Interviewer: The site on this HicB family protein from Mycobacteriaceae mixes greasy helix surfaces, an exposed strand edge and scattered charges. How does a nanobody satisfy all three?

The target sequence: MNLRMKALEYSYRIHWSAGRHGYIATVAEFPALQSEPAQTPHAAVETVMASVIERLHALDVDGASMPLPGYGAAADPRSMLDA

The starting nanobody, numbered sequentially along its chain: DVQLVESGGGLVQAGGSLRLSCAASGFTFSDHTMYWGRQAPGKGREWVSGISSGGDRAAYASSVKGRFTISRDNAKNTLYLQMNNLKPEDTALYYCVKLRWYREGDEIYILGFPYWGQGTQVTVSS

Predicted complex (target, then binder):
């Protein structure tokens, strides 16, 4: 039941999409997830984080493994030396 | 340097109230969603509550909804948690949480493992 806390520990990336006229947020630990376009980076993150929590809930119900926080550390600019 | 300093914890009897504070510095407090978390003895960390940057939206864990109220004073760079009708199961180390936003060129990131305060102990006796 600490699913929202897990979501806070994950790594997120946000970019402006000119074609969709909005910010798109993605999460390193769930590569297939992305937000709908949002007018601010914060709103994009809120949207994708809600999707992360839903995915974590489904994994929990199924007894499946959840991604460990830090899976996206290799994509973190400050850890480029390990890439 | 980001600093998050919690205070207001203590020993209280069941049914009592406490108000926690989190003094924030080293970042533009009014730009950030803030959260409260807690860790009870022998248990993992638990999300308690979150509040939007402007203070107009708040969310709560089901275990505290209706008893706890999160708030913020952006002029004082301070986050609050009003805890009413406290129960022994609320006994925990309480800490505030800030996500690690980072801009590199045209990319915006939230780096994993958020900033955590040192925490303030809340002990509820039965």
């Amino acid at each position: 039941m600490n699913l929202r806390m897990k979501a806070l520990e994950y790594s997120y990336r946000i970019h402006w999409s000119a074609g969709r006229h909005g910010y798109i947020a993605t999460v390193a630990e769930f590569p297939a997830l992305q937000s709908e376009p949002a007018q601010t980076p914060h709103a994009a993150v809120e949207t994708v984080m809600a999707s992360v929590i839903e995915r974590l809930h489904a994994l929990d119900v199924d007894g499946a493994s959840m991604p460990l926080p830090g899976y996206g550390a290799a994509a973190d600019p400050r850890s480029m030396l390990d890439a | 340097d980001v600093q998050l300093v919690e205070s207001g914890g203590g020993l209280v009897q069941a049914g009592g109230s406490l108000r926690l504070s989190c003094a924030a510095s080293g970042f533009t407090f009014s730009d950030h969603t803030m959260y409260w978390g807690r860790q009870a003895p022998g248990k993992g960390r638990e999300w308690v509550s979150g509040i939007s940057s402007g203070g107009d939206r708040a969310a709560y864990a089901s275990s505290v909804k209706g008893r706890f109220t999160i708030s913020r004073d952006n002029a004082k760079n301070t986050l609050y948690l009003q805890m009413n009708n406290l129960k022994p199961e609320d006994t925990a180390l309480y800490y505030c949480v800030k996500l690690r936003w980072y801009r590199e060129g045209d990319e915006i990131y939230i780096l994993g493992f958020p900033y955590w305060g040192q925490g303030t102990q809340v002990t509820v006796s039965s």

Designer: It starts by laying its CDR3 loop along the strand, with backbone hydrogen bonds to target Tyr12 and Ile14, while nonpolar side chains cover the neighbouring helices. Every structure and outcome here is a model's prediction, with nothing measured in an assay.

Interviewer: What does the first round's mutation, Arg100 to Glu in CDR3, do?

Designer: Predicted affinity falls sharply. Arg100 has no stable contact with the target, yet with Glu the model cannot place the binder reliably. The contacts don't explain this, though reversing the charge might disturb the loop's shape.

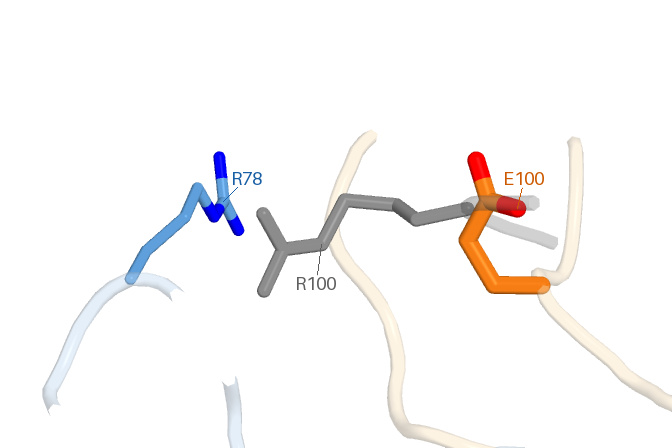
Arg100 to Glu, laid onto the earlier pose near target Arg78, with the old side chain gray, the new one orange and target residues blue. Here and below, any dashes link polar atoms that lie close in one sampled model; only those that persist from model to model count as bonds in the text.

Interviewer: And Thr33 to His, in CDR1?

Designer: That is expected to reduce affinity greatly. The small Thr only grazes target Glu46, and with His no dependable arrangement emerges. There may be too little room for a ring.

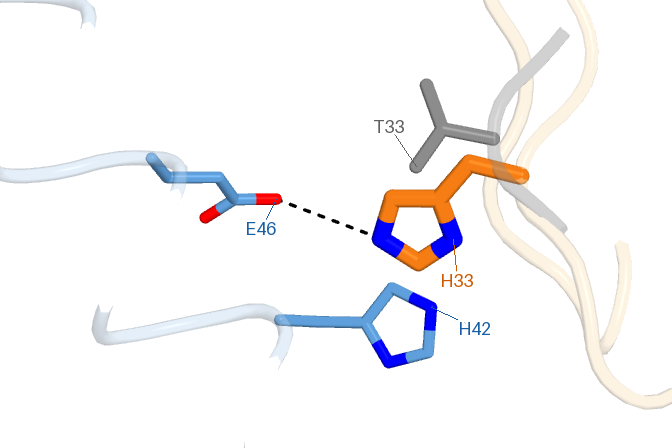
Thr33 to His, with target His42 and Glu46.

Interviewer: What about Val97 to Ile, at the base of CDR3?

Designer: Predicted affinity increases. Val makes no lasting contact, whereas Ile, one carbon longer, reaches Met5 and Leu8 on a target helix. That added nonpolar contact seems to outweigh losing binder Gly112's hydrogen bond to target Ser11 and binder Pro114's contact with target Glu9. Ile97 is carried forward.

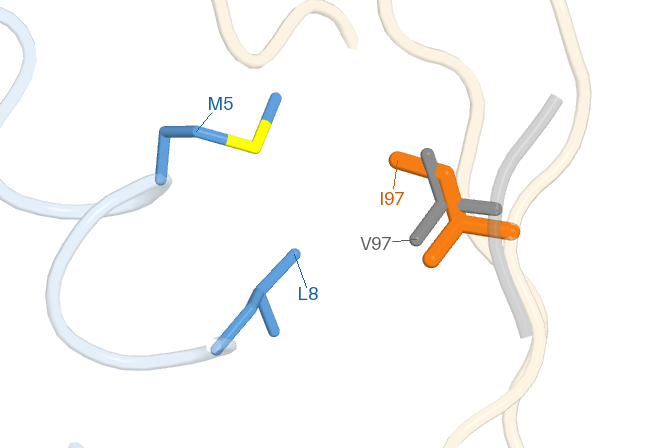
Val97 to Ile, with target Met5 and Leu8.

Interviewer: How does Ile110 to Leu, also in CDR3, fare?

Designer: The binder is far less likely to bind, by the model. Ile110 pairs its backbone with target Tyr12 and nestles against Tyr12, Ile14 and Val45, while the Leu variant has no trustworthy placement. Ile branches right beside the backbone, which suits strands, so shape probably matters as much as greasiness.

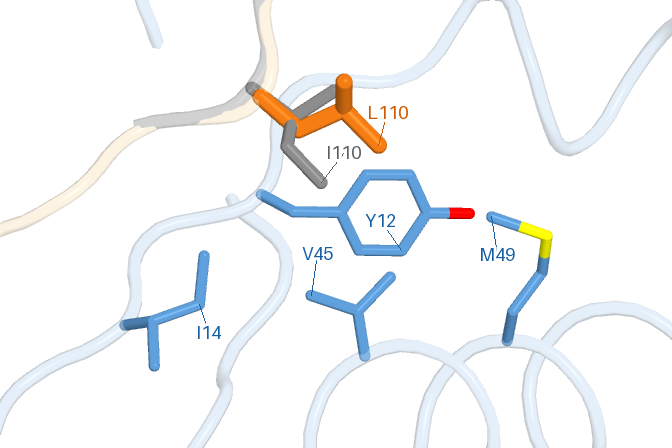
Ile110 to Leu, with target Tyr12, Ile14, Val45 and Met49.

Interviewer: And Glu107 to Asp, in the same loop?

Designer: Predicted affinity is about unchanged. Both acids form a salt bridge with Arg13 on the target strand, whose long, flexible side chain can presumably meet either. Glu107 stays.

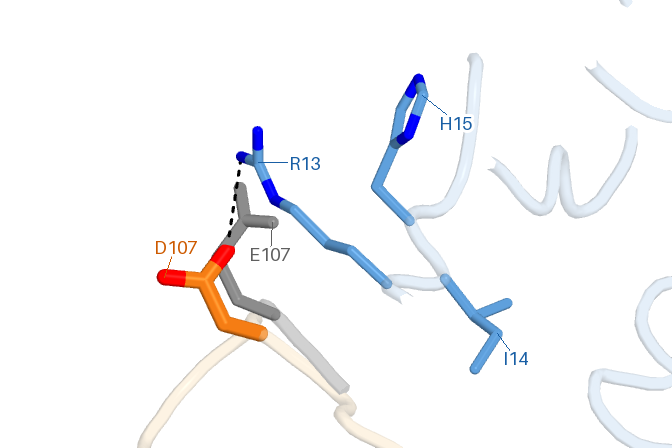
Glu107 to Asp, with target Arg13, Ile14 and His15.

Interviewer: What happens with Gly26 to Val in CDR1 together with Ile108 to Val in CDR3?

Designer: The pair is expected to reduce affinity. Position 26 stays clear of the target either way. Val108 keeps the backbone bond and side-chain contact with target Ile14 but no longer reaches Pro41, while binder Tyr115 gains a hydrogen bond to target Asp82. The shorter side chain may be the cost, but the mutations aren't separated.

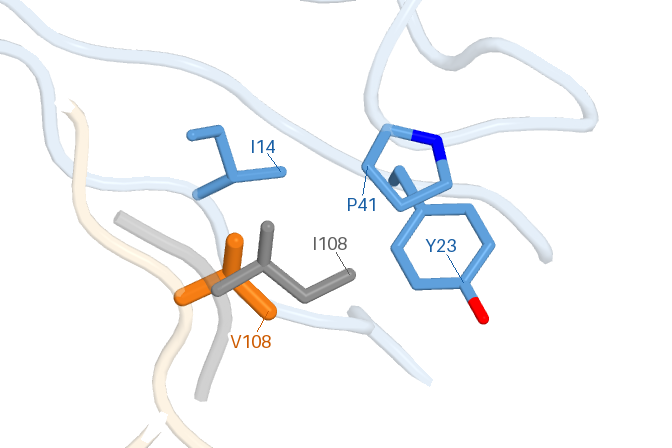
Ile108 to Val, with target Ile14, Tyr23 and Pro41.

Interviewer: And Tyr35 to Gln, in CDR1?

Designer: Predicted affinity decreases steeply. Tyr35 rests against target Leu8. Gln loses that contact, and binder Ile97 comes away from Leu8 too. The ring likely supports a nonpolar cluster that a smaller, polar side chain cannot sustain.

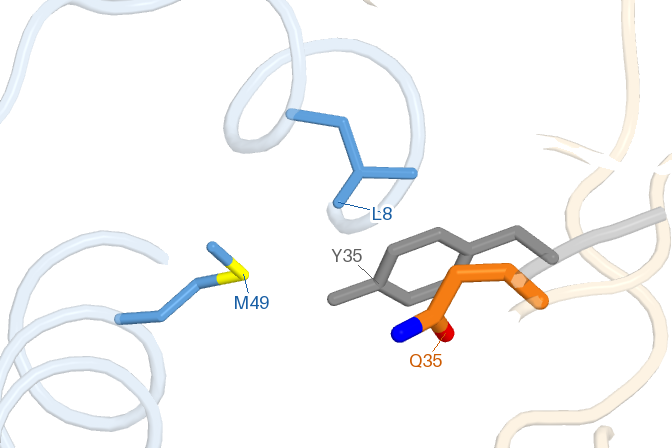
Tyr35 to Gln, with target Leu8 and Met49.

Interviewer: What does Ile108 to Phe do?

Designer: It is expected to enhance affinity. Phe keeps the backbone bond to target Ile14 and the contacts with Ile14 and Pro41, and neighbouring binder Glu107 now touches target His15. The broad ring may cover this nonpolar patch more fully. Phe108 joins Ile97 in the best design so far.

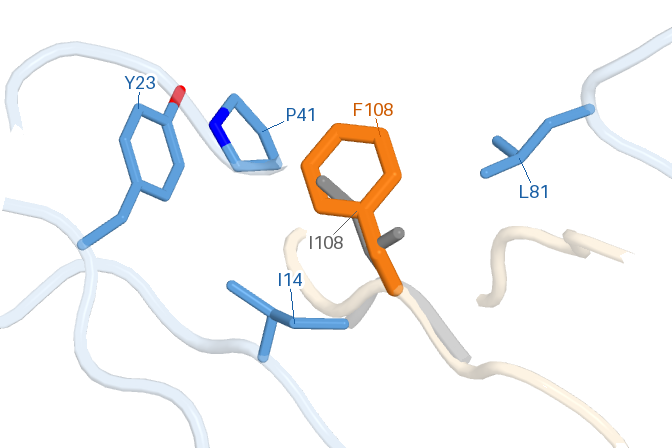
Ile108 to Phe, with target Ile14, Tyr23, Pro41 and Leu81.

Interviewer: How about Arg57 to Tyr in CDR2, with Trp101 to Phe in CDR3?

Designer: Predicted affinity falls a long way. Beforehand, Arg57 forms a salt bridge with target Glu46, and Trp101 spans target Ile14, Pro41, His42 and Val45. Afterwards the model finds no convincing complex. A charge is removed and a ring shrinks at once, so neither can be singled out.

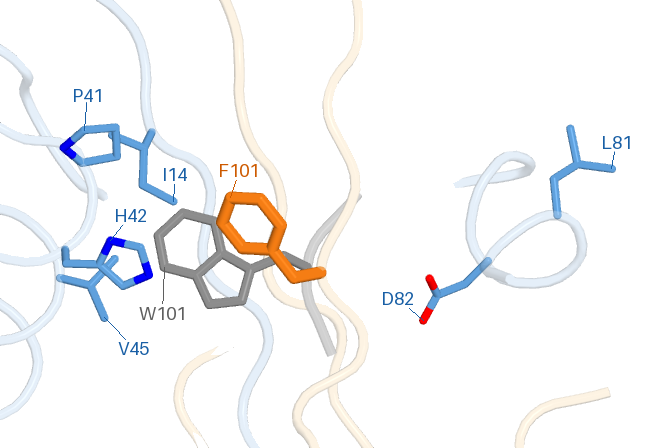
Trp101 to Phe, with target Ile14, Pro41, His42, Val45, Leu81 and Asp82.

Interviewer: And Trp101 to Glu on its own?

Designer: By the model, that variant is much less likely to bind. Glu trades the ring's broad coverage for a hydrogen bond to target His42, and the binder shifts. Its Phe108 now meets His42, while its Ile97 and Leu99 leave target Leu8. An acid seems a poor replacement on this largely nonpolar surface.

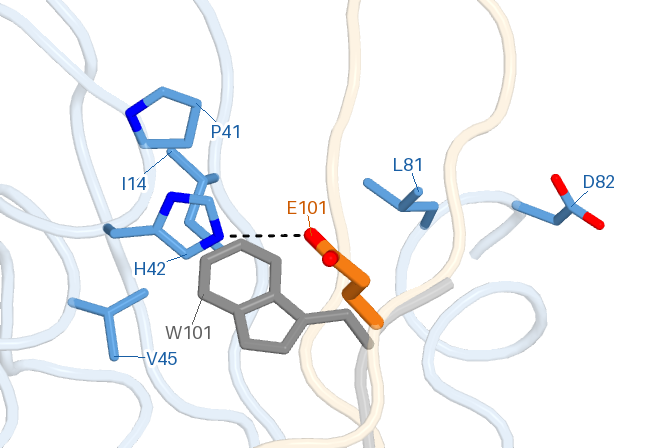
Trp101 to Glu, with target Ile14, Pro41, His42, Val45, Leu81 and Asp82.

Interviewer: What about its neighbour, Tyr102 to Arg?

Designer: Predicted affinity rises. Tyr touches only Met80 in the target's tail, while Arg lies along Met80 and Leu81 and forms a salt bridge with Asp82. Binder Trp101 also gains contact with target Ala83, binder Arg103 pairs its backbone with target Leu81, and binder Glu104 hydrogen-bonds to target Ser79, though binder Ile110 loses target Ile14. Arg's greasy stem and charged tip appear to hold the tail in place, and it is kept.

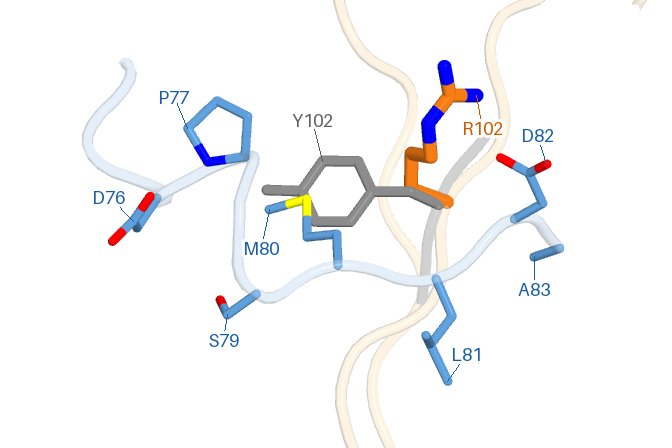
Tyr102 to Arg, with target Asp76, Pro77 and Ser79 through Ala83.

Interviewer: What if position 108 now goes back, Phe108 to Ile?

Designer: Predicted affinity decreases sharply. Ile retains target Ile14 and Pro41 but misses Ala83, which Phe now reaches. Binder Trp101 loses Ala83 too, and binder Glu104 and Glu107 let go of target Ser79 and His15, respectively. The ring may matter more once the tail is gathered against it.

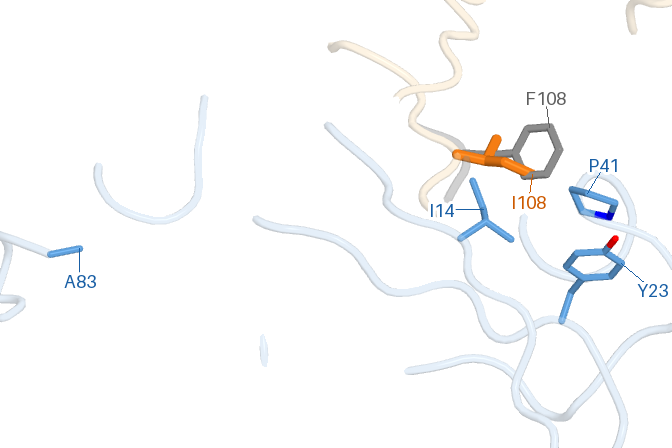
Phe108 to Ile, with target Ile14, Tyr23, Pro41 and Ala83.

Interviewer: And Phe108 to Tyr?

Designer: Predicted affinity holds roughly steady. Tyr keeps the backbone bond and the contacts with target Ile14, Pro41 and Ala83, suggesting that the shared ring is what counts. Further along, binder Gly112 loses its hydrogen bond to target Ser11, present again in the best design so far, and binder Phe113 loses its backbone bond to target Glu9 and its contact with Pro69. Phe108 remains.

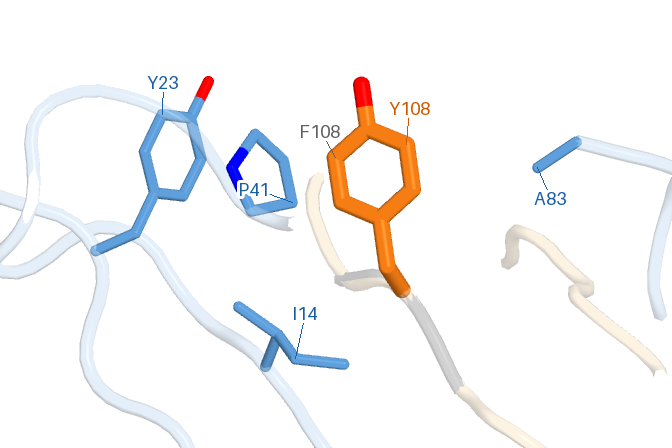
Phe108 to Tyr, with target Ile14, Tyr23, Pro41 and Ala83.

Interviewer: What does Arg57 to Asp do?

Designer: It leaves predicted affinity about the same. The salt bridge with target Glu46 disappears and Asp finds no partner, so that bridge apparently contributes little. Charge pairs exposed to water are often worth less than they look. Arg57 is retained.

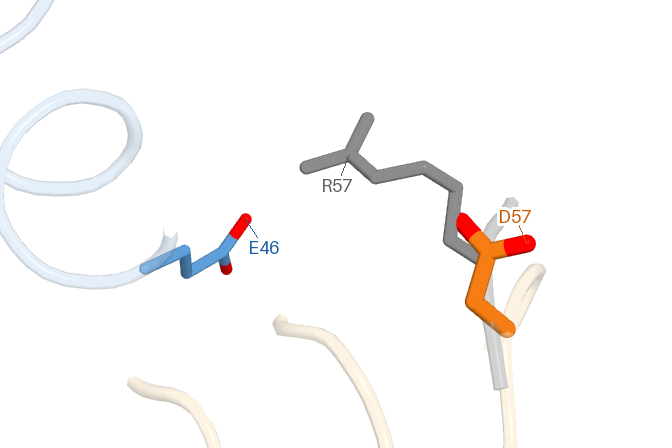
Arg57 to Asp, with target Glu46.

Interviewer: And Trp101 to Met?

Designer: A large decrease in affinity is predicted. Trp covers target Ile14, Pro41, His42, Val45 and now Ala83, whereas with Met the binder's position becomes uncertain. Taken with the Glu result, this suggests the site needs a large, flat surface that even a nonpolar chain cannot supply.

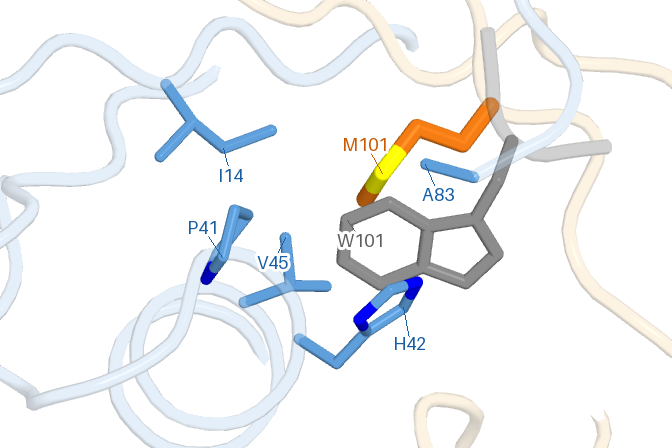
Trp101 to Met, with target Ile14, Pro41, His42, Val45 and Ala83.

Interviewer: How do Tyr35 to Arg and Arg102 to Met fare together?

Designer: They are expected to reduce affinity greatly. Arg35 still touches target Leu8 and takes over the salt bridge to target Glu46 from binder Arg57, but Met102 loses hold of target Met80, Leu81 and Asp82. Binder Leu99 also leaves target Leu8, and binder Trp101 leaves target Ala83. Either mutation, or both, could be responsible.

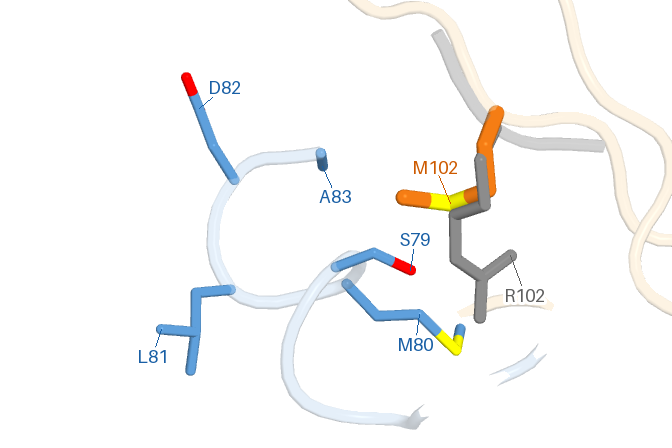
Arg102 to Met, with target Ser79 through Ala83.

Interviewer: What about Ser52 to Tyr, in CDR2?

Designer: Predicted affinity falls. Ser makes no regular contact, while Tyr leans on target Glu46, which gains a hydrogen bond from binder Thr33 and loses its bridge to binder Arg57. Binder Arg102 and Ile110 pick up target Ser79 and Ile14, respectively, but binder Trp101 loses target Ala83 and binder Arg103 loses its backbone bond to target Leu81. Since the bridge seems dispensable, the disturbed tail is the likelier cost.

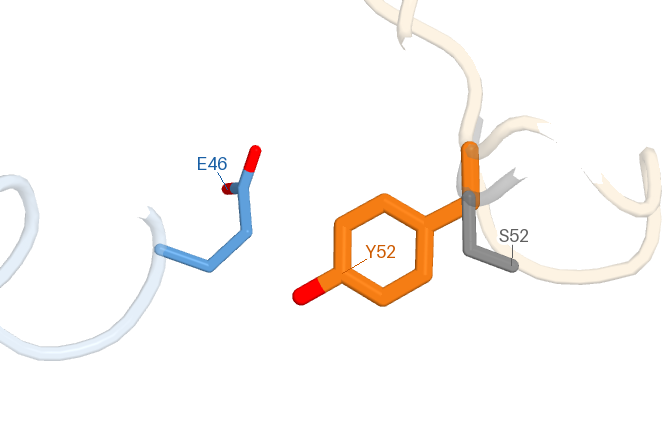
Ser52 to Tyr, with target Glu46.

Interviewer: And Ser53 to Pro in CDR2, with Gly112 to Thr in CDR3?

Designer: That variant is more likely to bind, by the model. Neither residue at 53 engages the target. Thr112 exchanges Gly's backbone hydrogen bond to target Ser11 for contact with Pro69 and Gly70 in a target loop, and binder framework Arg45 loses a salt bridge with target Glu9. Thr may fill a gap and Pro may stiffen CDR2, but the credit can't be divided. Both are kept.

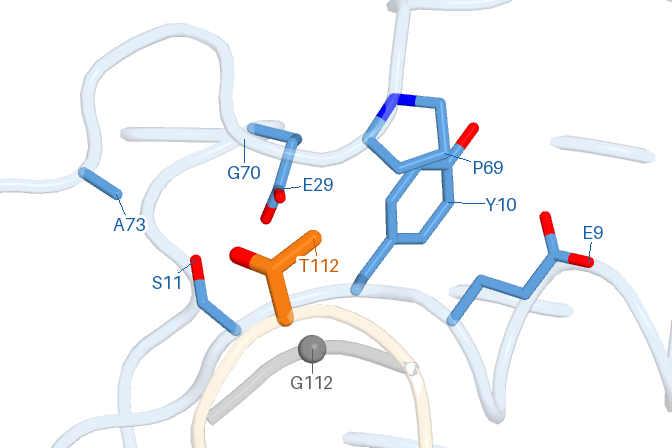
Gly112 to Thr, with target Glu9, Tyr10, Ser11, Glu29, Pro69, Gly70 and Ala73.

Interviewer: Where does that leave the nanobody?

Designer: That round gives the best design overall, carrying Ser53 to Pro, Val97 to Ile, Tyr102 to Arg, Ile108 to Phe and Gly112 to Thr. Its predicted affinity is far above the starting design's, and the model is confident in the interface.

Its sequence is: DVQLVESGGGLVQAGGSLRLSCAASGFTFSDHTMYWGRQAPGKGREWVSGISPGGDRAAYASSVKGRFTISRDNAKNTLYLQMNNLKPEDTALYYCIKLRWRREGDEFYILTFPYWGQGTQVTVSS

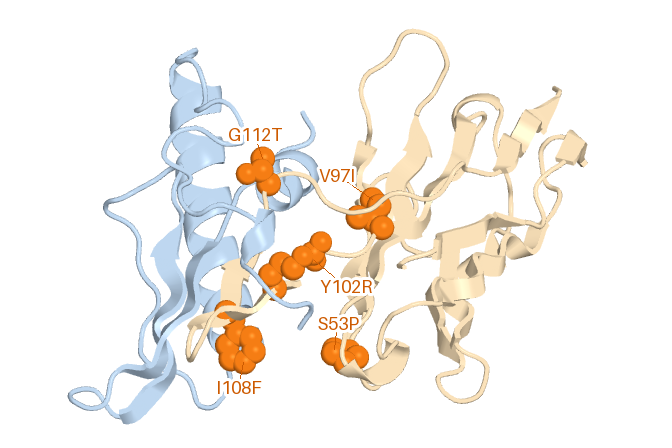
The whole final complex, with the target pale blue, the binder pale orange and side chains that differ from the start as orange spheres.

Interviewer: So what does this target want from a binder?

Designer: The predictions favor a CDR3 that pairs with the target strand, with Ile at binder position 110 and Phe or Tyr at 108. They favor Trp101 across target Pro41, His42 and Val45, Tyr35 and Ile97 around target Leu8, and Arg102 along the target tail to Asp82. Pro53 and Thr112 are supported only as a pair. Either acid serves at binder position 107, and the Arg57 salt bridge looks optional.

What they disfavor is shrinking the nonpolar anchors or making them polar, swapping Ile110 for Leu, placing His at 33 or Tyr at 52, and turning Arg100 into an acid, even though it has no firm contact with the target.